Mutating an antibody Fv against an S1 motif domain

The starting design is an antibody Fv whose VH and VL loops rest on the S1 motif domain of Mycolicibacterium smegmatis polyribonucleotide nucleotidyltransferase, surrounding one target loop and reaching the neighboring strands. All structures here are computed, so every effect on binding is a prediction rather than a measurement.

Target sequence: GERFLGTVVKTTDFGAFVSLLPGRDGLVHISKLGKGKRIAKVEDVVKVGDKLRVEIADIDNRGKISLVLV

Starting design: VH: EVQLVQSGAEVKKPGASVKVSCKASGYTFTDSAIHWVRQAPGQGLEWIGGIHLFIGRTVYRRKFQGRVTMTADTSTSTVYMELSSLRSEDTAVYYCARTDVDYPFDVWGQGTLVTVSS VL: DVQVTQSPSSLSASVGDRVTITCRSSQSLIDLFGNLELSWYLHKPGKAPQLLIYEASKRFSGVPDRFSGSGSGTDFTLTISSLQPEDFATYYCMQSLRSTATFGQGTKVEIK

A model of the two together, with the target as the first chain:
């Protein structure tokens, strides 16, 4: 549950990759970007360069980080 | 060259604990995770748990929860796995393995035989 | 918990044979990142396991092209197109969908 002010570095069909530290990214899944409202495209709500306040929700077996907006 | 070097073989009595070390070299230690996998005689590979060094988080297979502890010493780039309340069924070769975000368990230690006998 | 089951448990084959091993998962292995979290390992007695295939179909560095993997969600295969003497070993699939990992029970490939 650590919180970061991260920068969007890439958008995909399934979410936004957010840089937490150099060389360390996490994913905000599209399902978590709409605050309960369904989102057609990630690009409708965020773009590369945006700053987002995020929290680590999970880390998978390989160390891939899932994020949620806070 | 990326390497994981484990401590030597151990012989233990039931009820004791064992602590196996895994020293990493050749890469940035804190960017990865180290997981532990064992193989008992005549059995397949069994994942035990892992430690994710970026945020210091551990995860254990439920079967081992309460008996296993994984720790790290970043100054020596070494991970430790301690298994307590040993039983004969814990006799196995114990491997540490590195996980890169790109590659699961791409580098393995040489294995440590732990024998639990009366 | 995610369960994986390998088939067969063992097989006998000759050098040059095409060998196919299957792995079935109790749930889809497509993660939130869009990756198929199924990998294959080779294990010989007295040696550490070796990564062969990751993300269902991607060959790890240095792995010969006779090894291939496929799968789309719950059903996965490892194929060795022409078995070589060094390929007699036990093969394991592993799921890593979330924070844990689970190995299949293994498939022993023996010389006929």
């Amino acid at each position: 549950g650590e919180r970061f002010l991260g920068t969007v570095v890439k958008t995909t069909d399934f979410g936004a990759f957010v840089s937490l530290l150099p060389g360390r990214d996490g994913l905000v899944h599209i399902s978590k970007l709409g605050k309960g409202k369904r989102i057609a495209k990630v690009e409708d709500v965020v773009k590369v360069g945006d700053k987002l306040r995020v929290e680590i929700a999970d880390i998978d077996n390989r160390g891939k980080i899932s994020l949620v907006l806070v | 060259e990326v390497q994981l070097v484990q401590s030597g073989a151990e012989v233990k009595k039931p009820g004791a604990s064992v602590k196996v070390s895994c020293k990493a070299s050749g890469y940035t230690f804190t960017d990865s995770a180290i997981h532990w996998v064992r193989q008992a005689p005549g059995q397949g590979l069994e994942w035990i748990g892992g430690i994710h060094l970026f945020i210091g988080r551990t995860v254990y297979r439920r079967k081992f929860q309460g008996r296993v502890t994984m720790t790290a010493d970043t100054s020596t780039s070494t991970v430790y796995m301690e298994l307590s309340s040993l039983r004969s069924e814990d006799t196995a070769v114990y491997y540490c393995a590195r996980t890169d975000v790109d590659y699961p368990f791409d580098v393995w230690g040489q294995g440590t035989l732990v024998t639990v006998s009366s | 918990d995610v369960q994986v089951t390998q088939s067969p448990s063992s097989l006998s084959a000759s050098v040059g044979d095409r060998v196919t091993i299957t792995c079935r998962s109790s749930q889809s292995l497509i993660d939130l990142f869009g990756n198929l979290e199924l990998s294959w390992y080779l294990h010989k007695p007295g040696k550490a396991p070796q990564l062969l295939i990751y993300e269902a179909s991607k060959r790890f560095s240095g792995v010969p092209d006779r090894f291939s993997g496929s799968g789309s969600g719950t059903d996965f295969t490892l194929t060795i197109s022409s078995l070589q003497p060094e390929d007699f070993a036990t093969y394991y699939c592993m799921q890593s969908l979330r924070s844990t990992a689970t190995f299949g029970q293994g498939t022993k490939v023996e010389i006929k």

Numbering is sequential along each chain. Binder residues are marked VH or VL, and unmarked residues belong to the target.

VH His35, VH His52 and CDR-L3 meet Asn61 in the target loop, while CDR-H3 holds Arg62. VL Asp31, VL Glu37 and VL Glu55 supply salt bridges to the basic pair Arg62 and Lys64. On the strands, VH Phe54 lies against Leu21, Arg24 and Ile65, and VL Phe33 against Phe17, Leu27 and Lys64. Each mutant is made from, and compared with, the incumbent, the best design so far.

Is VH Asp31→Glu bad news for predicted binding? No, neither good nor bad. This CDR-H1 residue trades its salt bridge with Arg24 for a hydrogen bond from its backbone, while VH Ile55 picks up Ile56. The bridge seems replaceable, and the starting design stays.

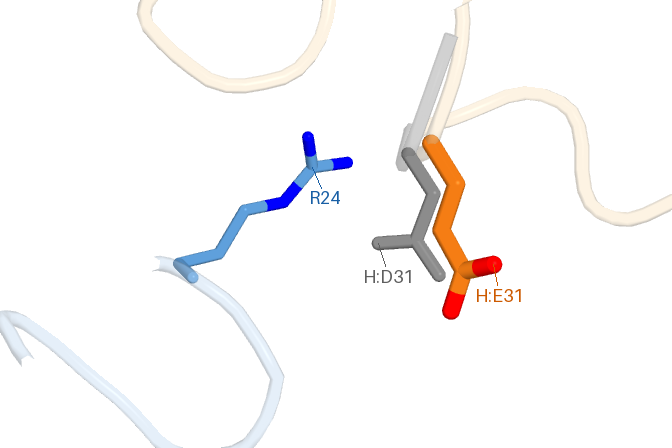
VH Asp31→Glu beside target Arg24, with the old side chain gray, the new one orange and target residues blue. Here and below, any dashes link polar atoms that lie close in one sampled model; a bond that most other predictions lack is treated as absent in the text.

True or false: VH Thr30→Ile with VH Val101→Thr would favor binding. False; predicted binding is about the same. VH position 30 goes from grazing Arg24 to hydrogen bonding with it through the backbone. In CDR-H3, threonine, shaped much like valine, keeps the Arg62 and Lys64 contacts, adding a bond to the Arg62 backbone and contact with Gly63. Neither mutation is kept.

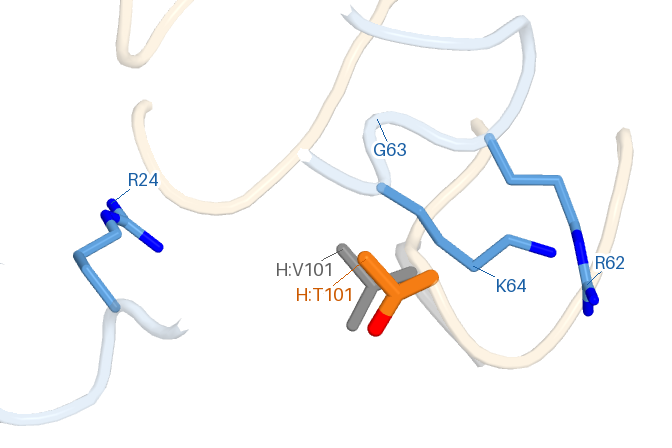
VH Val101→Thr with target Arg24, Arg62, Gly63 and Lys64.

Will the target be bound less tightly after VL Gly34→Asn? No, more tightly, the prediction says. Glycine in CDR-L1 hardly reaches Phe14, whereas asparagine rests against it, probably covering aromatic surface that glycine leaves bare. This mutant becomes the incumbent.

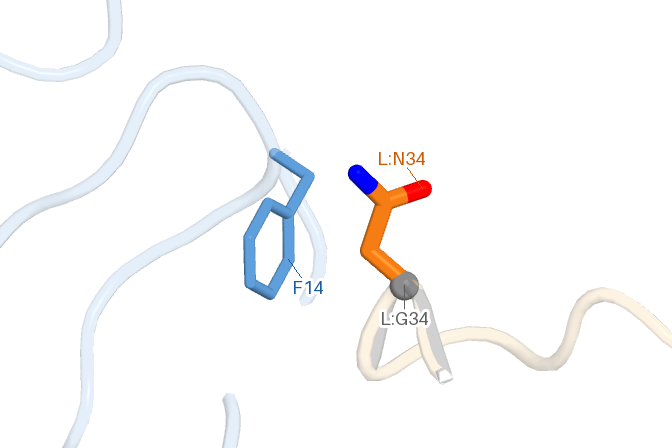
VL Gly34→Asn beside target Phe14.

Gain, loss or no change from VH Thr30→Glu? No appreciable change is predicted. Both residues bond to Arg24 through their backbone, which may explain why the side chain matters little. Contacts shift elsewhere without net benefit, and the incumbent stands.

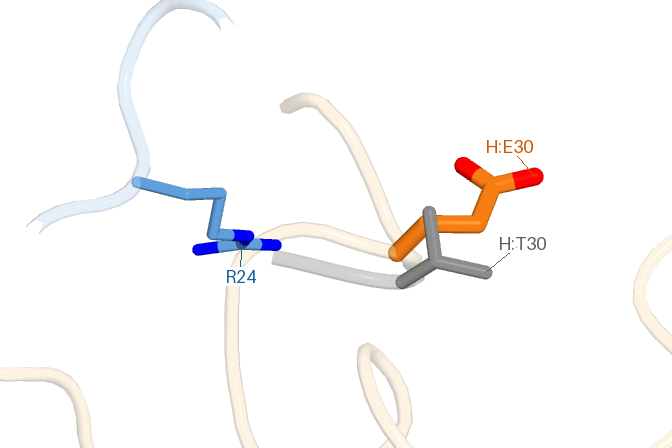
VH Thr30→Glu beside target Arg24.

Is VH Thr99→Ala with VL Leu32→Asp bad news? No, it is good news for predicted binding, and both are kept. The smaller alanine largely lets go of Arg62, while aspartate preserves leucine's contact with His29, perhaps suiting that polar ring better. VH His35 and VH Phe105 now press on Asn61, and VH His52 bonds to the Asp60 backbone. The loop may be seated more snugly, though neither mutation earns sole credit.

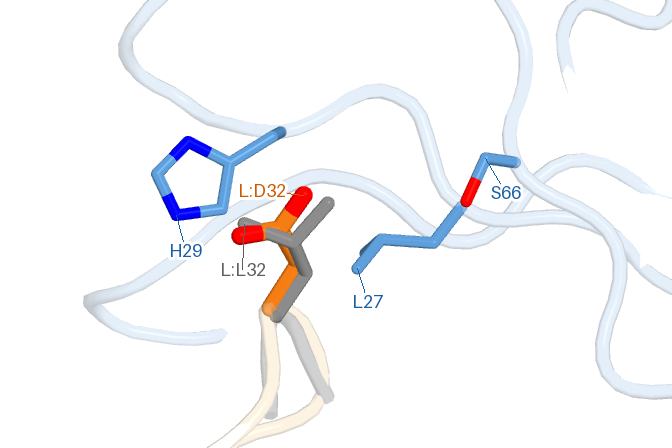
VL Leu32→Asp with target Leu27, His29 and Ser66.

True or false: VH Asp100→Thr, VH Asp102→Glu and VH Tyr103→His together would favor binding. True, as computed, and all three carry forward. Before and after, VH position 102 bonds to Arg62 through its backbone and the other two only brush it. Arg62 gains a hydrogen bond from VL Asn35 and shifts its packing from VL Glu37 to VL Glu55. The benefit may be indirect, since the mutated residues' own contacts do not explain it.

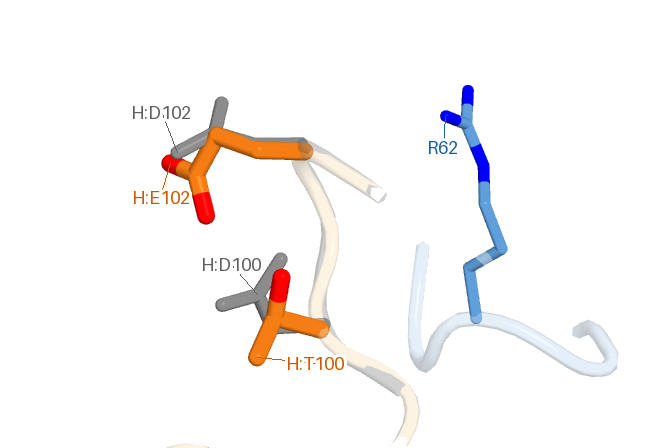
VH Asp102→Glu and VH Asp100→Thr beside target Arg62.

Will the target be bound less tightly after VH His52→Ile, VL Ile30→Leu and VL Ser96→Asp? Yes, less tightly in the model, so the incumbent stays. Isoleucine in CDR-H2 retains Asn61 but loses Ile59 and cannot make histidine's bond to the Asp60 backbone. Nearby, VH Phe54 slips from Leu21 and Ile65 onto Ile59. VL position 30 has no lasting contact either way, and VL position 96 swaps packing against Asn61 for a backbone hydrogen bond. Disturbance of CDR-H2 is a plausible cause.

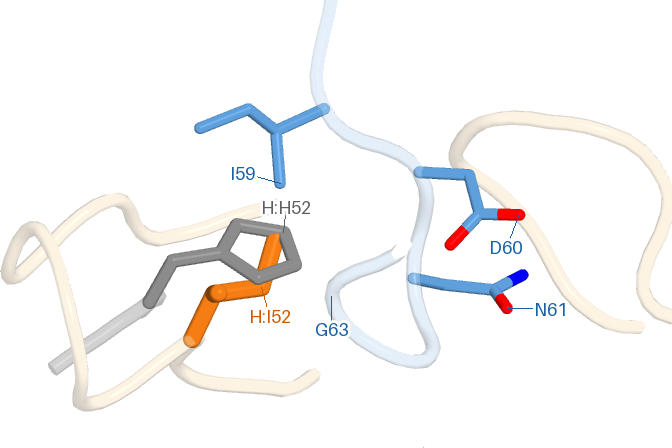
VH His52→Ile with target Ile59, Asp60, Asn61 and Gly63.

Gain, loss or no change from VH Thr100→Asp with VL Phe33→Trp? A predicted loss, and both are dropped. Tryptophan keeps phenylalanine's partners and adds Ile65 and Ser66, while VH position 100 still only skims Arg62. However, VL Asn35 loses its bonds to Arg62 and Lys64. Either the bulkier ring or the restored aspartate could unsettle that polar network.

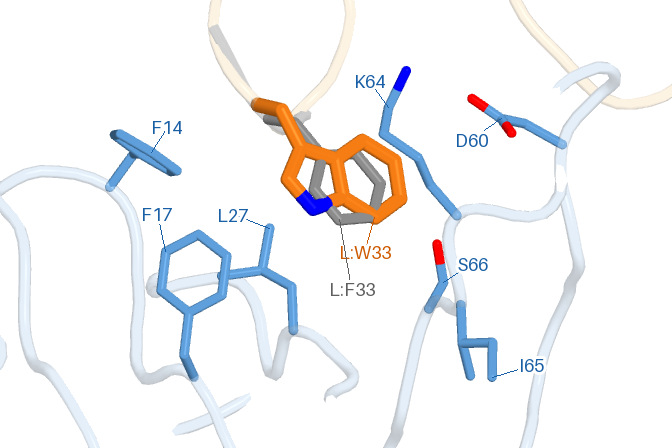
VL Phe33→Trp with target Phe17, Leu27, Lys64, Ile65 and Ser66.

Is VH Val101→Tyr with VL Asn35→Trp bad news? Yes, very bad news for predicted binding, and neither is kept. Tyrosine loses valine's contact with Gly63 and its bond to the Arg62 backbone. Tryptophan merely leans on Arg62 and Lys64, where asparagine made hydrogen bonds. Farther off, the VH Asp31 bridge to Arg24 breaks. Large rings probably crowd this closely fitted site.

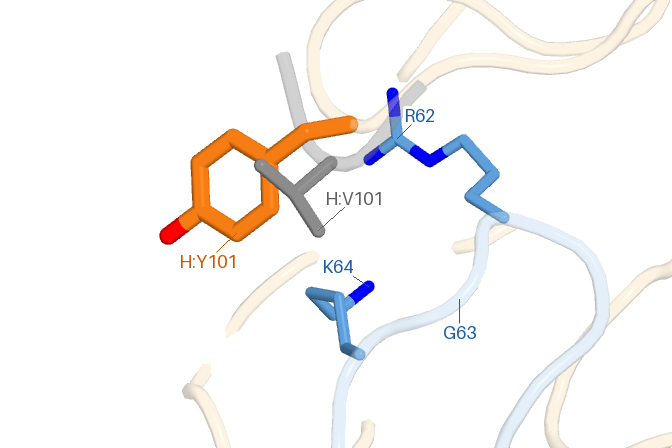
VH Val101→Tyr with target Arg62, Gly63 and Lys64.

True or false: VH Phe54→Asp would favor binding. False; it is predicted to disfavor binding, so phenylalanine stays. Aspartate forms a salt bridge with Arg24, but VH Asp31 loses its own, and the contacts with Leu21 and Ile65 vanish. The mutant apparently sacrifices hydrophobic packing just to relocate a charge pair.

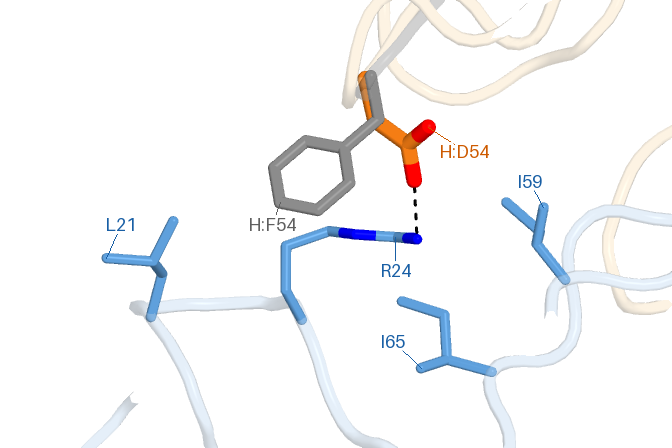
VH Phe54→Asp with target Leu21, Arg24, Ile59 and Ile65.

Will the target be bound less tightly after VH Ala99→Thr, VL Asp32→Phe and VL Ser99→Gly? Yes, far less tightly by prediction, and the mutant is discarded. In the incumbent, VH Ala99 grazes Asn61 and Arg62, VL Asp32 meets His29, and VL Ser99 skirts Asp58 through Asn61. The mutant cannot be placed reliably on the target, so contacts offer no explanation.

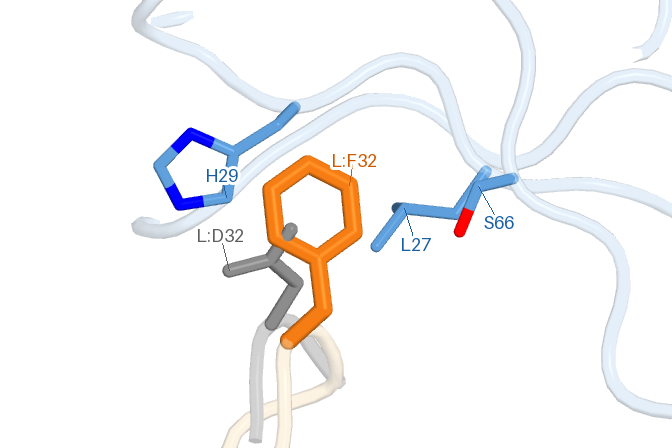
VL Asp32→Phe with target Leu27, His29 and Ser66.

Gain, loss or no change from VH Phe105→Asn? Essentially no change is expected. This CDR-H3 position gives up Asn61, while VH Arg57 settles against Ile59. The ring's contact seems either minor or compensated, and the incumbent remains.

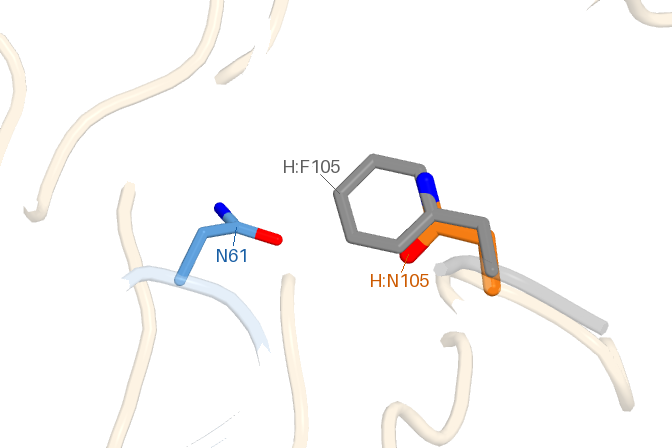
VH Phe105→Asn beside target Asn61.

Are VL Asp32→Leu, VL Asn34→Leu and VL Glu37→Trp together bad news? Yes, predicted binding is far worse, and none is kept. The original residues touch His29, touch Phe14, and bridge to Arg62 and Lys64, respectively. Replacing an acid beside two positive charges with a bulky ring could be costly, but no trustworthy pose emerges to support that explanation.

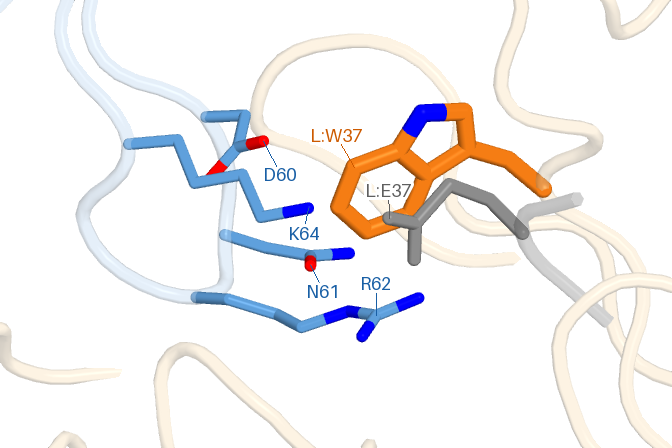
VL Glu37→Trp with target Asp60, Asn61, Arg62 and Lys64.

True or false: VH Val101→Thr, VL Asp32→Gly and VL Arg98→Gly would favor binding. False; they weaken modeled binding and are dropped. Threonine keeps the Arg62 bonds but loses Gly63, and VL Gly98 preserves the backbone bond with Asn61. VL Gly32, lacking a side chain, scarcely reaches His29. Since the threonine was tolerated earlier, suspicion falls on that lost packing or on loops loosened by glycine.

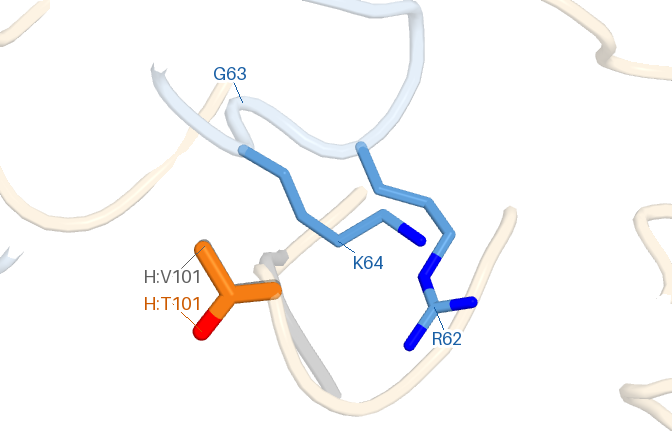
VH Val101→Thr with target Arg62, Gly63 and Lys64.

Will the target be bound less tightly after VH His52→Asn and VH Glu102→Gln? No, about equally tightly in the model, and the incumbent holds. Asparagine surrenders most of histidine's contacts with Ile59, Asp60 and Asn61, perhaps offset by new hydrogen bonds from VH Arg57 to the Ile59 backbone and from VL Thr100 to Asn61. Glutamine keeps the backbone bond to Arg62, which needs no side-chain charge.

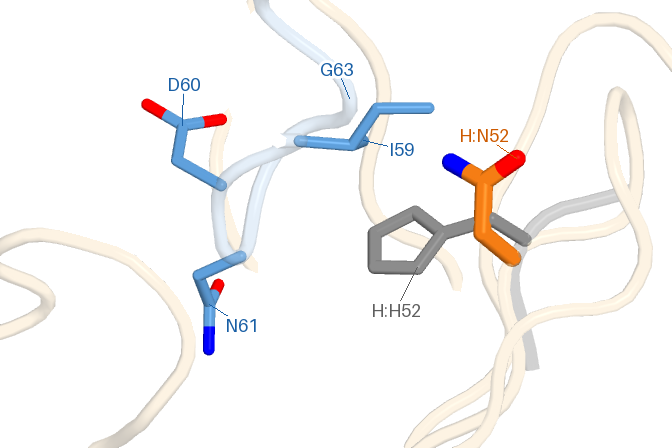
VH His52→Asn with target Ile59, Asp60, Asn61 and Gly63.

Gain, loss or no change from VH Arg57→Lys, VL Ser96→Asp and VL Arg98→Gly? No real change is predicted, so none is adopted. Lysine pairs with Asp58 and rests on Ile59, both of which arginine only brushed, and the two CDR-L3 positions keep their Asn61 contacts. Arg62 loses its VL Asn35 bond and VL Glu55 packing, possibly canceling the gains.

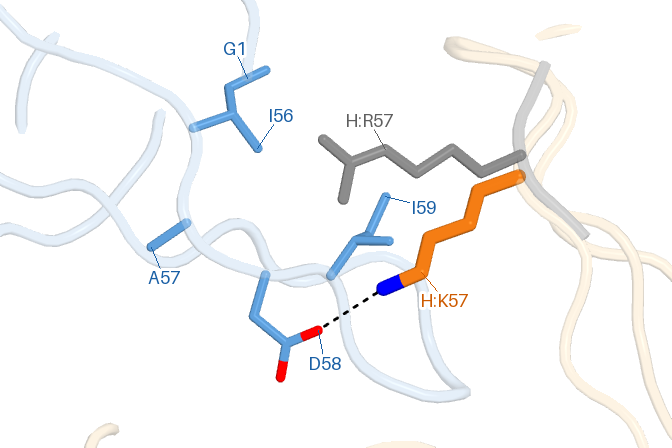
VH Arg57→Lys with target Gly1, Ile56, Ala57, Asp58 and Ile59.

Are VH Phe54→Tyr, VH Ala99→Glu and VL Phe33→Glu bad news? Yes, very bad news for computed binding, and the incumbent stays. Both phenylalanines covered largely hydrophobic patches, and alanine sat close to Asn61 and Arg62. More polar or larger replacements may fit poorly there, but the new pose is too uncertain to assign blame.

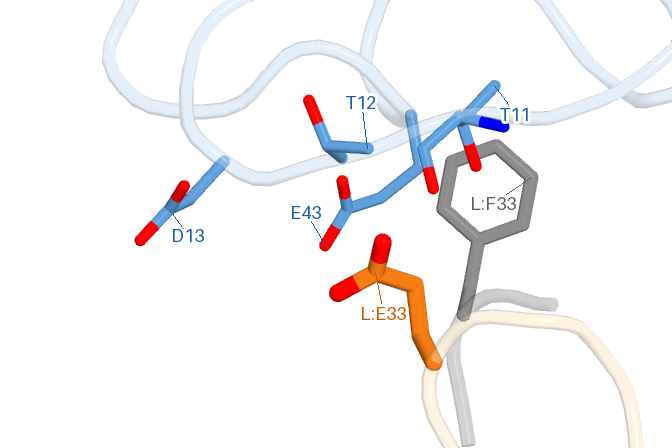
VL Phe33→Glu with target Thr11, Thr12, Asp13 and Glu43, the old binder laid onto the new pose.

The best design overall combines VH Thr99→Ala, VH Asp100→Thr, VH Asp102→Glu, VH Tyr103→His, VL Leu32→Asp and VL Gly34→Asn. It is predicted to bind far better than the start, with a confidently modeled interface.

Final design: VH: EVQLVQSGAEVKKPGASVKVSCKASGYTFTDSAIHWVRQAPGQGLEWIGGIHLFIGRTVYRRKFQGRVTMTADTSTSTVYMELSSLRSEDTAVYYCARATVEHPFDVWGQGTLVTVSS VL: DVQVTQSPSSLSASVGDRVTITCRSSQSLIDDFNNLELSWYLHKPGKAPQLLIYEASKRFSGVPDRFSGSGSGTDFTLTISSLQPEDFATYYCMQSLRSTATFGQGTKVEIK

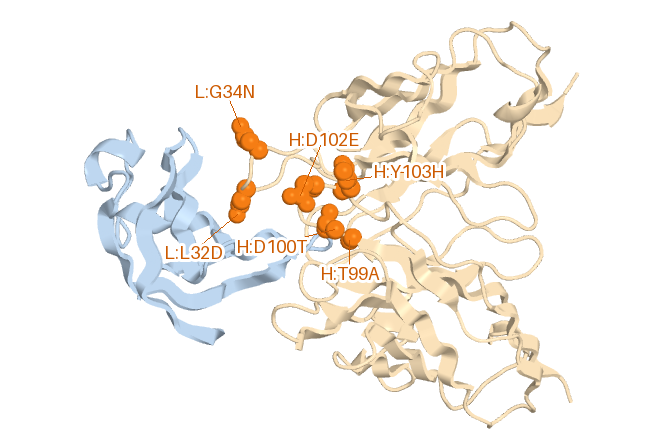
The final complex, with the target pale blue, the binder pale orange and side chains that differ from the start as orange spheres.

The predictions favor a polar grip on target Asn61, Arg62 and Lys64: acids at VL positions 31, 37 and 55, hydrogen bonds from VL Asn35 and VH His35, and backbone bonds from VH positions 101 and 102 and VL position 98. On the flanking strands they favor phenylalanine at VH 54 and asparagine at VL 34, each supported by a single mutation. Evidence from combined mutations also points to phenylalanine at VL 33, aspartate at VL 32, a polar residue at VH 52, and compact side chains at VH 99 and VH 101.

The predictions discourage putting charges on the hydrophobic patches or large rings around Arg62 and Lys64. An added contact appears worth little if it displaces the bonds and packing already in place.